# Side-chain changes in a nanobody against an AIG2-like protein

The target was a gamma-glutamylcyclotransferase AIG2-like domain-containing protein from Micrococcales.

Target sequence: MTRPEERHVERIFSFGTLQDPVVQASLFGRPLVARADSLHGWALRDIRIDDAEVVALSGLDMHPALVETGSTQDVVCGAILEVTPKELVDADVYERRTFHRISVVLESGTRAWAYVPSS

Starting nanobody (both chains numbered sequentially): QVQLQESGGGLVQAGGSLRLSCKASGILLSSYLTTWYRQAPGKERELVALILPSGSTNTVDSVKGRFTISRDNVQNTVYLEMNNLKPEDTAVYYCNANRPLAGVRYWGQGTQVTVSS

Here is the predicted structure of the unmutated complex.
């Protein structure tokens, strides 16, 4: 019998630089187990970030972010990264309140966390 | 819109130094993971150095001890100080700002660094 926190694996879907082992080592102290996957029904869209500090710098602050479209023709390609529950909490801290995670089902049928705008 | 503007590249003799700058508008670099990448002709783009929102930094082994990344929050600018340059450092250097967990990223247009022997 194994303790849940020692054996439990969380999964993050990443379509960006988190797939780079150097980035992983800088954030988590280690490279992560990764495998390719895709997210259907979502697209990358520019959205306005409602952060007064960022908006004041530019007057407009637009970021590409995952947006649910509902169209099966929209696909975001990326990878599943395996993390511990503690590392998942650390990831939430890095995103602070700008992005939060939701559970999604990827093309492979695997459930993973994806970070989306907090609104 | 968001713009990252690299500058400071040029031609330099081996053993010399350059400082690259990446000035941002439309975002605060203190809220992003900022990364310098480089791409030599015929090669894939490779990560060189990064700085976290916290100010913590990392550099790849091939440039460790020679390159230093830093950030000026007042100027909203990230720097790459490159010392003891070698011909193998010749590349186009790109600034990238991203949130790796959310996948949000922006690229600059790049600045050429050429190191002659």
């Amino acid at each position: 019998m194994t303790r849940p926190e020692e054996r439990h694996v969380e999964r993050i879907f990443s379509f960006g630089t988190l797939q780079d082992p150097v980035v992983q080592a800088s954030l988590f102290g280690r490279p992560l187990v990764a495998r390719a996957d895709s997210l259907h029904g979502w697209a990358l869209r520019d959205i306005r970030i409602d952060d007064a500090e960022v908006v004041a710098l530019s007057g407009l602050d637009m970021h590409p972010a995952l947006v649910e479209t509902g169209s099966t023709q929209d696909v975001v390609c990326g990878a599943i990264l395996e993390v511990t529950p503690k590392e998942l909490v650390d990831a939430d801290v890095y995103e602070r309140r700008t992005f939060h995670r939701i559970s999604v089902v990827l093309e492979s049928g695997t459930r993973a966390w994806a970070y989306v705008p907090s609104s | 819109q968001v713009q990252l503007q690299e500058s400071g590249g040029g031609l330099v003799q081996a053993g010399g130094s350059l400082r690259l700058s990446c000035k941002a508008s439309g975002i605060l670099l203190s809220s992003y993971l900022t990364t310098w990448y480089r791409q030599a002709p015929g090669k894939e783009r490779e990560l060189v150095a990064l700085i976290l929102p916290s100010g913590s930094t990392n550099t790849v082994d091939s440039v460790k001890g020679r390159f230093t990344i830093s950030r000026d929050n007042v100027q909203n600018t990230v720097y790459l100080e490159m010392n003891n340059l070698k011909p193998e450092d010749t590349a186009v250097y790109y600034c990238n700002a991203n949130r790796p967990l959310a996948g949000v990223r922006y690229w600059g247009q790049g600045t050429q660094v050429t190191v002659s022997s």

All structures and outcomes here were computed by a model, and none was measured in a laboratory.

## Trial 1: Trp28, Phe32, Gly50 and Leu106

The binder received tryptophan in place of Leu28, phenylalanine in place of Tyr32, glycine in place of Leu50 and leucine in place of Tyr106. On the target, Leu28 had touched Val54 and Leu57, Tyr32 had met His63, and Leu50 had covered helical Val22, Val23 and Ser26. Tyr106 had hydrogen-bonded to Met62 and His63.

The predicted effect was negative. The model could not place the variant reliably, and no single change could be blamed.

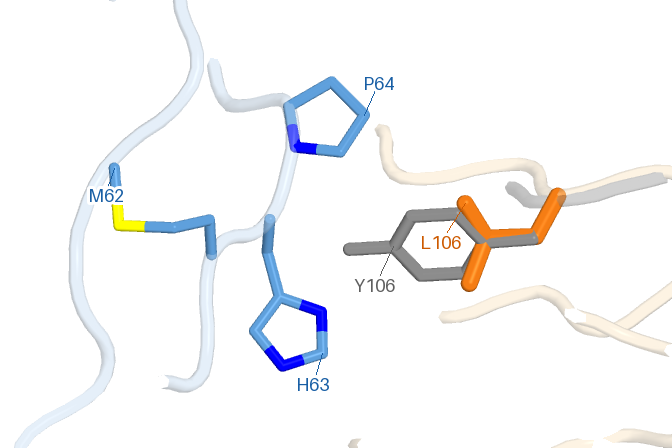
Leucine in place of Tyr106, overlaid on the earlier pose near target Met62, His63 and Pro64, with the old side chain gray, the new orange and the target blue. Each close-up shows one of several predicted models, with close polar atoms joined by dashes; a bond that most other predictions lack is treated as absent in the text.

## Trial 2: Leu26, Phe50, His52 and Phe106

This trial put leucine in place of Gly26, phenylalanine in place of both Leu50 and Tyr106, and histidine in place of Leu52. Gly26 had grazed target Ser58, Leu60 and Asp61, and Leu52 target Ser26 and Leu27; the other two held the contacts just described.

The set was expected to reduce affinity, and its placement was uncertain. Losing the Tyr106 hydroxyl or crowding the helix may have contributed.

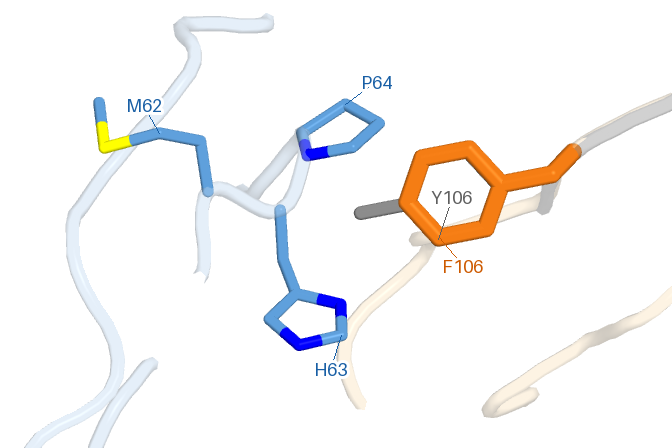
Phenylalanine in place of Tyr106, overlaid on the earlier pose near target Met62, His63 and Pro64.

## Trial 3: Pro28, His99, Ala100 and Leu103

The changes were proline in place of Leu28, histidine in place of Arg99, alanine in place of Pro100 and leucine in place of Gly103. Leu28 had touched target Val54 and Leu57. In CDR3, Arg99 had formed a salt bridge with target Glu95, Pro100 had rested against target Leu18, Val23 and Leu27, and Gly103 had skimmed target Phe15.

Binding was predicted to be severely impaired. No dependable arrangement emerged, perhaps because altering proline and glycine positions reshaped the loops.

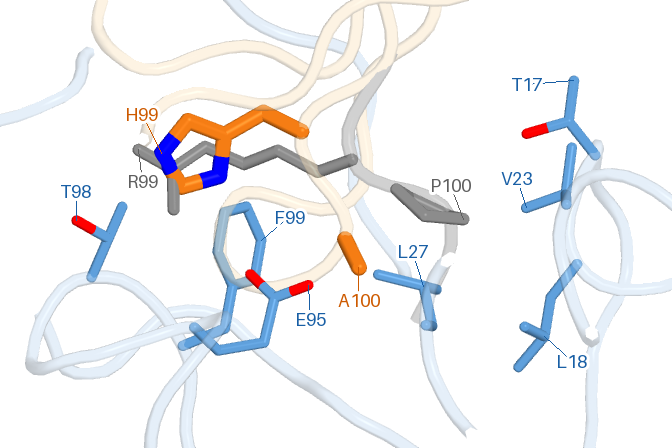
Alanine in place of Pro100 and histidine in place of Arg99, overlaid on the earlier pose near target Leu18, Val23, Leu27 and Glu95.

## Trial 4: Val27

CDR1 took valine in place of Ile27, which had only brushed target Leu57 and Asp61.

This was expected to enhance affinity, and the variant became the best design so far. Val27 made only glancing contact with target Ser58, so the contacts did not explain the gain.

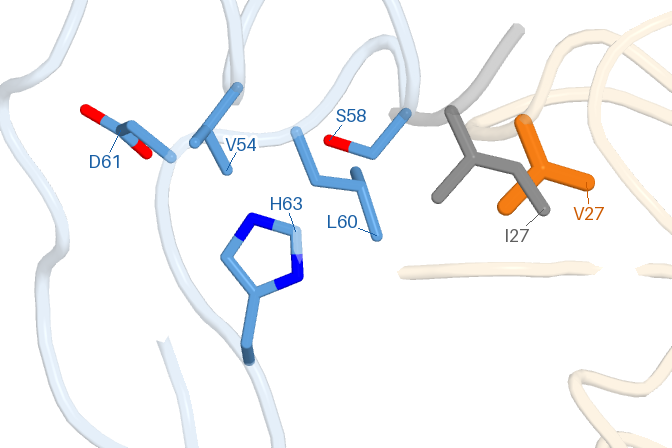
Valine in place of Ile27, near target Val54, Ser58 and Asp61.

## Trial 5: His32, Ile50, Pro101 and Tyr103

The binder took histidine in place of Tyr32, isoleucine in place of Leu50, proline in place of Leu101 and tyrosine in place of Gly103. Tyr32 now had no consistent partner, Leu50 lay on the target helix, and Gly103 skimmed target Phe15. Leu101 sat among target Ile12, Leu18, Ala91, Tyr94, Glu95 and Tyr115.

The predicted effect was strongly negative, with no trustworthy placement. Proline probably could not fill leucine's largely hydrophobic pocket, though that change was not isolated.

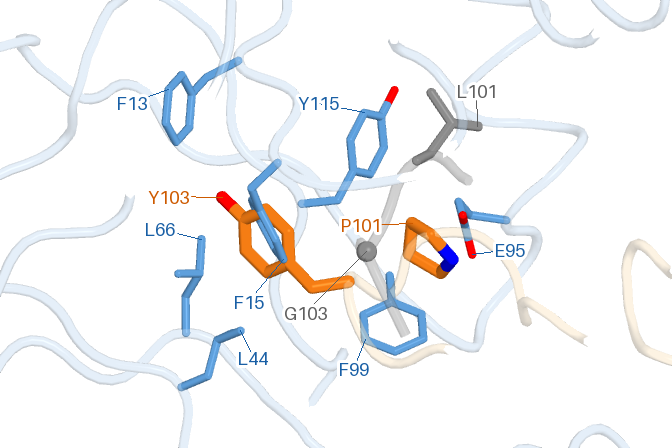
Proline in place of Leu101 and tyrosine in place of Gly103, overlaid on the earlier pose near target Phe15, Glu95, Phe99 and Tyr115.

## Trial 6: Tyr99

The single change was tyrosine in place of Arg99, which had a salt bridge to target Glu95 and a hydrogen bond to target Thr98.

It was predicted to impair binding. Tyr99 leaned against target Thr98 and Phe99, and binder Pro100 lost target Val23. In this pose, the ring apparently did not compensate for the lost polar bonds.

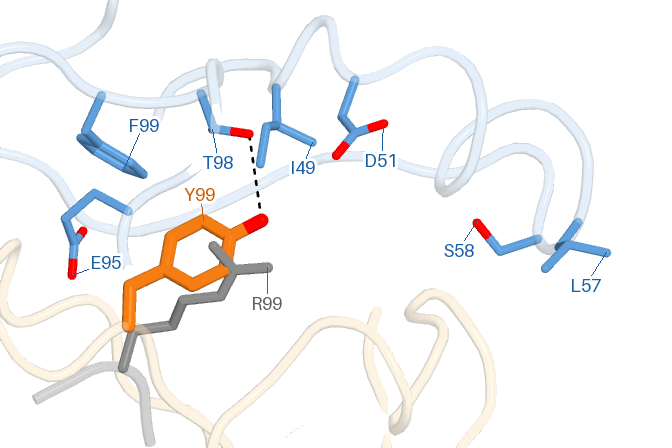
Tyrosine in place of Arg99, near target Glu95, Thr98 and Phe99.

## Trial 7: Glu98, Ser102, Leu104 and Ala105

CDR3 received glutamate in place of Asn98, serine in place of Ala102, leucine in place of Val104 and alanine in place of Arg105. On the target, Asn98 had hydrogen-bonded to Thr17, Ala102 had touched Phe99, Val104 had met Pro64 and Phe99, and Arg105 had grazed Phe15 through Thr17.

Together these were predicted to improve binding, and all were carried forward. The binder shifted. Glu98 kept the Thr17 bond, Ser102 bonded to target Glu95 through backbone and side chain, Leu104 touched target His63 and Phe99, and Ala105 made a backbone bond to His63. The added hydrogen bonds may have helped, but credit belonged to the set. Meanwhile, binder Arg99 lost its Glu95 salt bridge and approached the like-charged target Arg96.

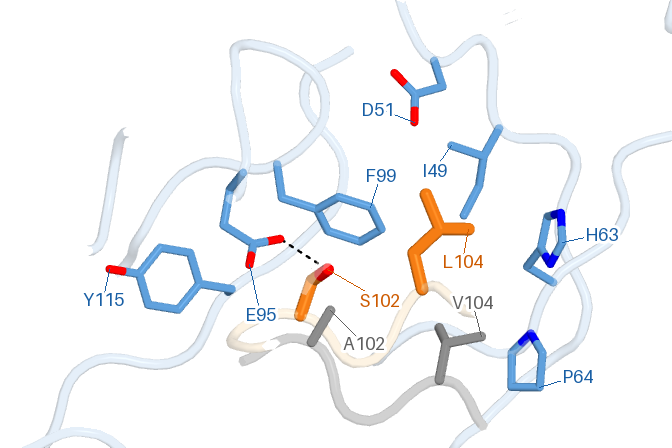
Serine in place of Ala102 and leucine in place of Val104, near target His63, Glu95 and Phe99.

## Trial 8: Tyr99

Tyrosine in place of Arg99 was tried on the new design. Here the arginine had a salt bridge to target Asp51 and a bond to the target Tyr94 backbone, and lay near target Arg96.

The predicted effect was positive, and the change was kept. Tyr99 hydrogen-bonded to Asp51 and nestled against target Glu95, Arg96, Thr98 and Phe99. Unlike in trial 6, it had a polar partner and removed a likely charge repulsion, which could explain the opposite outcomes.

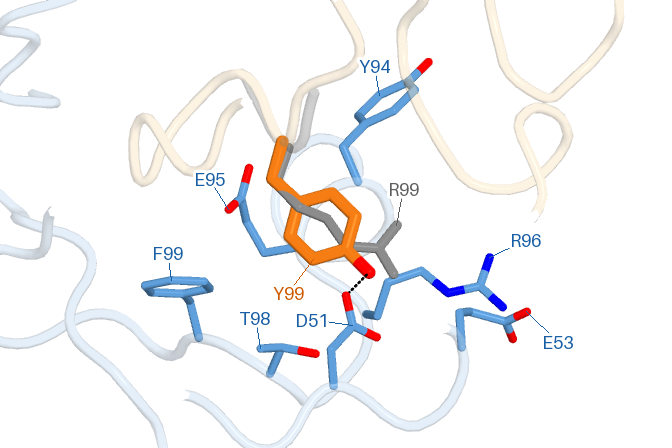
Tyrosine in place of Arg99, near target Asp51, Glu95, Arg96 and Phe99.

## Trial 9: Ile27

This trial put isoleucine in place of Val27, which had lightly touched target Glu53 and Val54.

Predicted affinity was essentially unchanged, and valine stayed. Ile27 made firmer contact with Val54, apparently too little to matter alone.

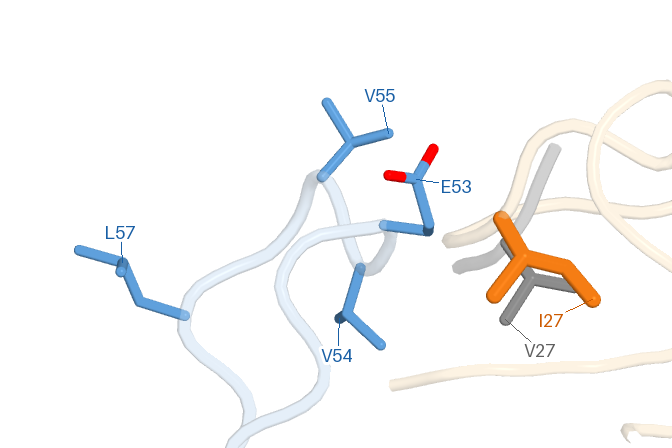
Isoleucine in place of Val27, near target Glu53 and Val54.

## Trial 10: Val28 and Ser32

CDR1 took valine in place of Leu28 and serine in place of Tyr32. Leu28 had grazed target Glu53, while Tyr32 had hydrogen-bonded to target Asp51.

The pair was expected to reduce affinity sharply. Val28 remained peripheral and Ser32 found no lasting partner. Binder Tyr99 also lost its Asp51 bond, and binder Ser31 left Glu53. Serine was probably too short to reach the acidic loop.

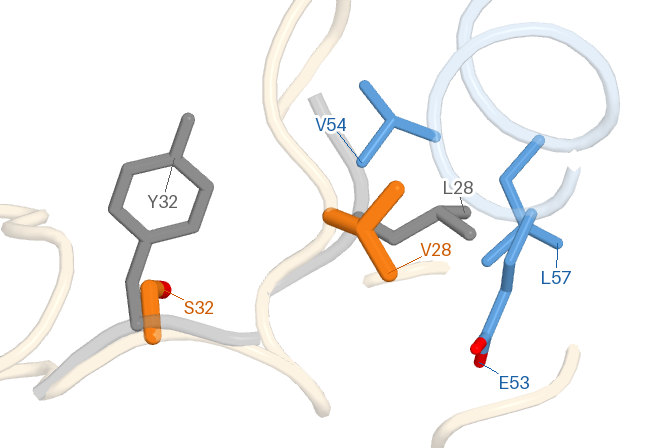
Valine in place of Leu28 and serine in place of Tyr32, with the old binder overlaid on the new pose near target Glu53, Val54 and Leu57.

## Trial 11: Phe101, Gly102, Gly105 and Asn106

The changes were phenylalanine in place of Leu101, glycine in place of both Ser102 and Ala105, and asparagine in place of Tyr106. Leu101 had occupied its pocket, Ser102 had bonded to target Glu95, Ala105 had brushed target His63, and Tyr106 had bonded to that histidine.

The model predicted impaired binding. Phe101 reached further, to target Leu27 and Phe28, but Gly102 kept only the backbone bond, Gly105 lost contact and Asn106 merely skimmed His63. The binder moved, and its Tyr32 and Tyr99 lost their bonds to target Asp51. These losses plausibly outweighed any benefit of a fuller pocket.

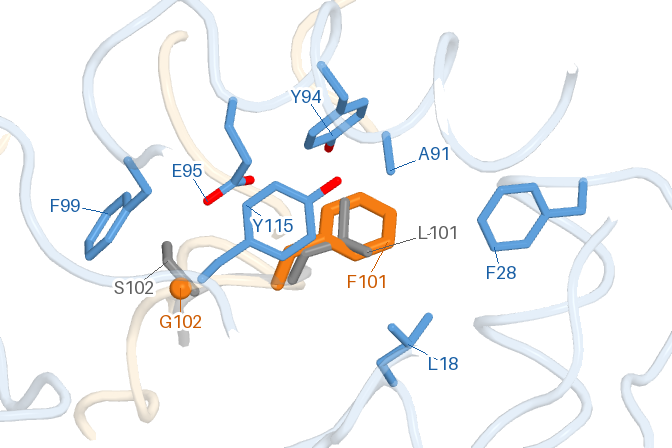
Phenylalanine in place of Leu101 and glycine in place of Ser102, near target Leu18, Phe28, Glu95 and Tyr115.

## Trial 12: Ile27 and Ile52

The binder received isoleucine in place of both Val27 and Leu52. Val27 had grazed target Glu53 and Val54, and Leu52 target Ser26, Leu27 and Tyr94.

An enhancement in affinity was expected, making this the best design so far. Ile27 settled against Val54 and Ile52 against Ser26, while binder Leu47 lost target Val22. Since Ile27 alone had been neutral, the gain probably involved a closer fit of Ile52 to the helix, alone or in combination.

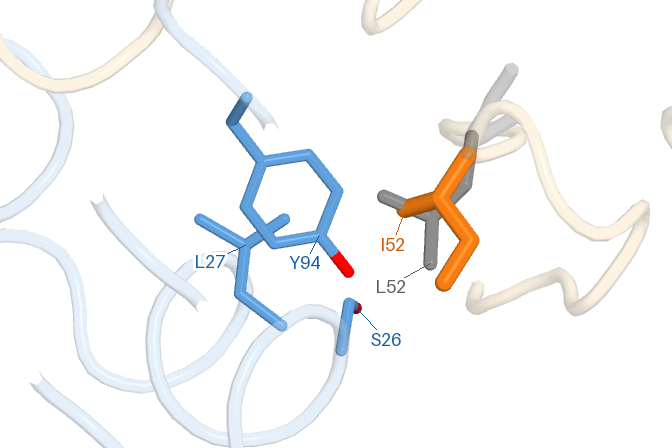
Isoleucine in place of Leu52, near target Ser26, Leu27 and Tyr94.

## Trial 13: Val102

CDR3 took valine in place of Ser102, which had hydrogen-bonded to target Glu95 and touched target Phe99.

The predicted effect was strongly negative. Val102 kept Phe99 but lost the bonds to Glu95. The binder shifted, and CDR1 lost its bonds to target Glu53 and Val55. A branched side chain without a hydroxyl seemed poorly suited beside the glutamate.

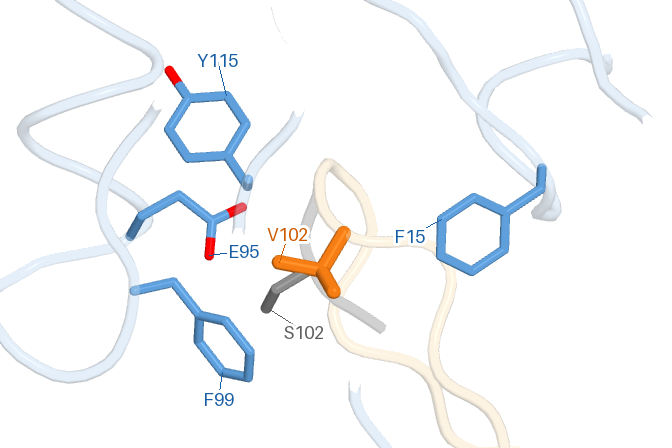
Valine in place of Ser102, near target Glu95 and Phe99.

## Trial 14: Phe27 and Ser32

This trial combined phenylalanine in place of Ile27 with serine in place of Tyr32. Ile27 had rested against target Val54, and Tyr32 had bonded to target Asp51 and touched target Glu53.

A large reduction in affinity was expected. Phe27 only brushed the target, Ser32 had no consistent contact, and the binder moved. As in trial 10, losing tyrosine was a likely cause, though not isolated.

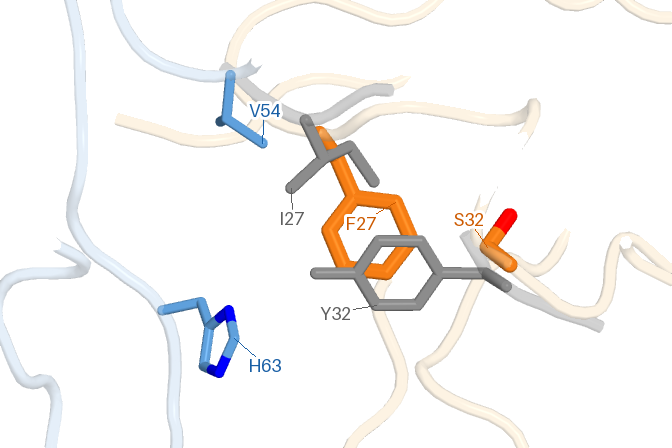
Phenylalanine in place of Ile27 and serine in place of Tyr32, with the old binder overlaid on the new pose near target Val54 and His63.

## Trial 15: His32

The only change was histidine in place of Tyr32, the partner of target Asp51 and Glu53.

It was predicted to impair binding greatly. His32 held no stable contact, the binder shifted, and binder Gly26 lost its backbone bond to target Val55. Histidine is aromatic and polar but shorter, suggesting that tyrosine's reach mattered.

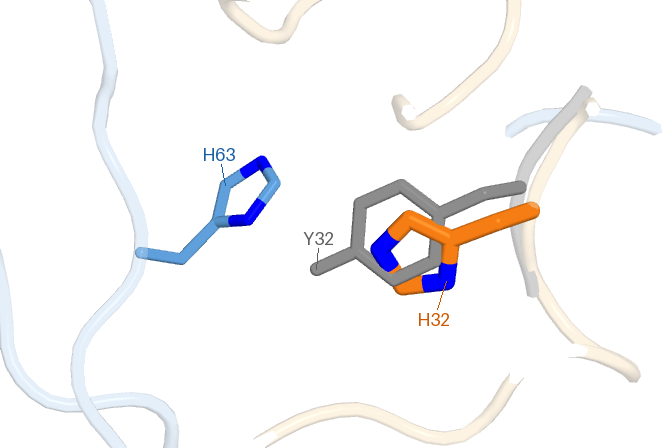
Histidine in place of Tyr32, with the old binder overlaid on the new pose near target His63.

## Trial 16: Arg99 and Val104

CDR3 received arginine in place of Tyr99 and valine in place of Leu104. Tyr99 had bonded to target Asp51 and lain along target Glu95 through Phe99, while Leu104 had touched target Asp51, His63 and Phe99.

The predicted effect was heavily negative. Arg99 retained only Phe99, and Val104 moved to target Phe15, Pro64 and Ala65. CDR1 lost contacts as the binder shifted. This agreed with trial 8, although valine may have shared the blame.

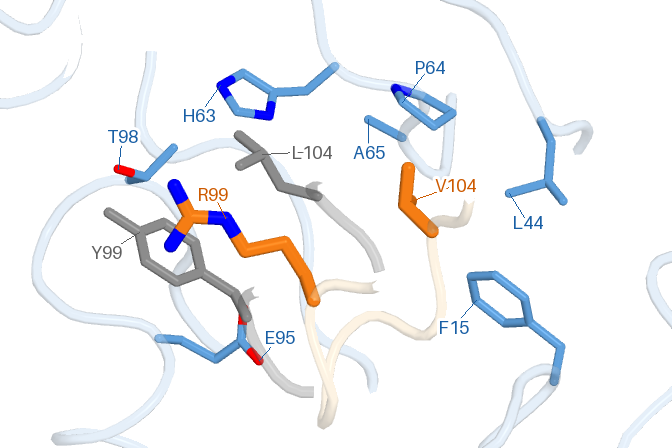
Arginine in place of Tyr99 and valine in place of Leu104, near target Phe15, Pro64, Ala65 and Glu95.

## The resulting design

The best design overall came from trial 12. It carried Ile52, Glu98, Tyr99, Ser102, Leu104 and Ala105, with position 27 back to isoleucine. It was predicted to bind far better than the start, with a confidently modelled interface.

Final sequence: QVQLQESGGGLVQAGGSLRLSCKASGILLSSYLTTWYRQAPGKERELVALIIPSGSTNTVDSVKGRFTISRDNVQNTVYLEMNNLKPEDTAVYYCNAEYPLSGLAYWGQGTQVTVSS

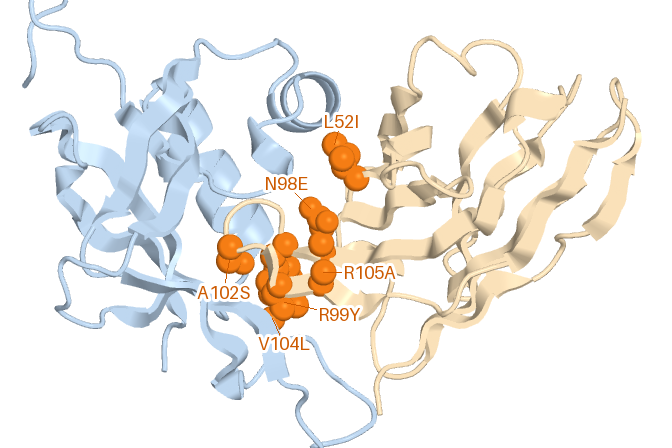
The final complex, with the target pale blue, the binder pale orange and side chains differing from the start as orange spheres.

## What the predictions favored for this target

The predictions favored a hydrophobic binder residue at 101, here leucine, in the pocket around target Ile12, Leu18, Ala91 and Tyr115, with a small hydrogen-bonding serine at 102 for target Glu95. They also favored long aromatic hydrogen-bond donors: binder Tyr32, Tyr99 and Tyr106 converged on target Asp51, with single changes supporting the first two.

Around this core, binder Leu50 and Ile52 lay against the helix at target Ser26, Glu98 bonded to target Thr17, and Leu104 met target His63 and Phe99. Binder Gly26, Ile27 and Ser31 held the loop from target Glu53 to Val55. These preferences were less firmly established.

In the final pose, the predictions argued against shorter residues at 32, valine at 102 and a positive charge at 99 beside target Arg96. Combinations that disturbed Pro100 or Gly103 also fared badly. A side chain's predicted value depended on the pose, so a change rejected once could be worth retrying after its neighbours had changed.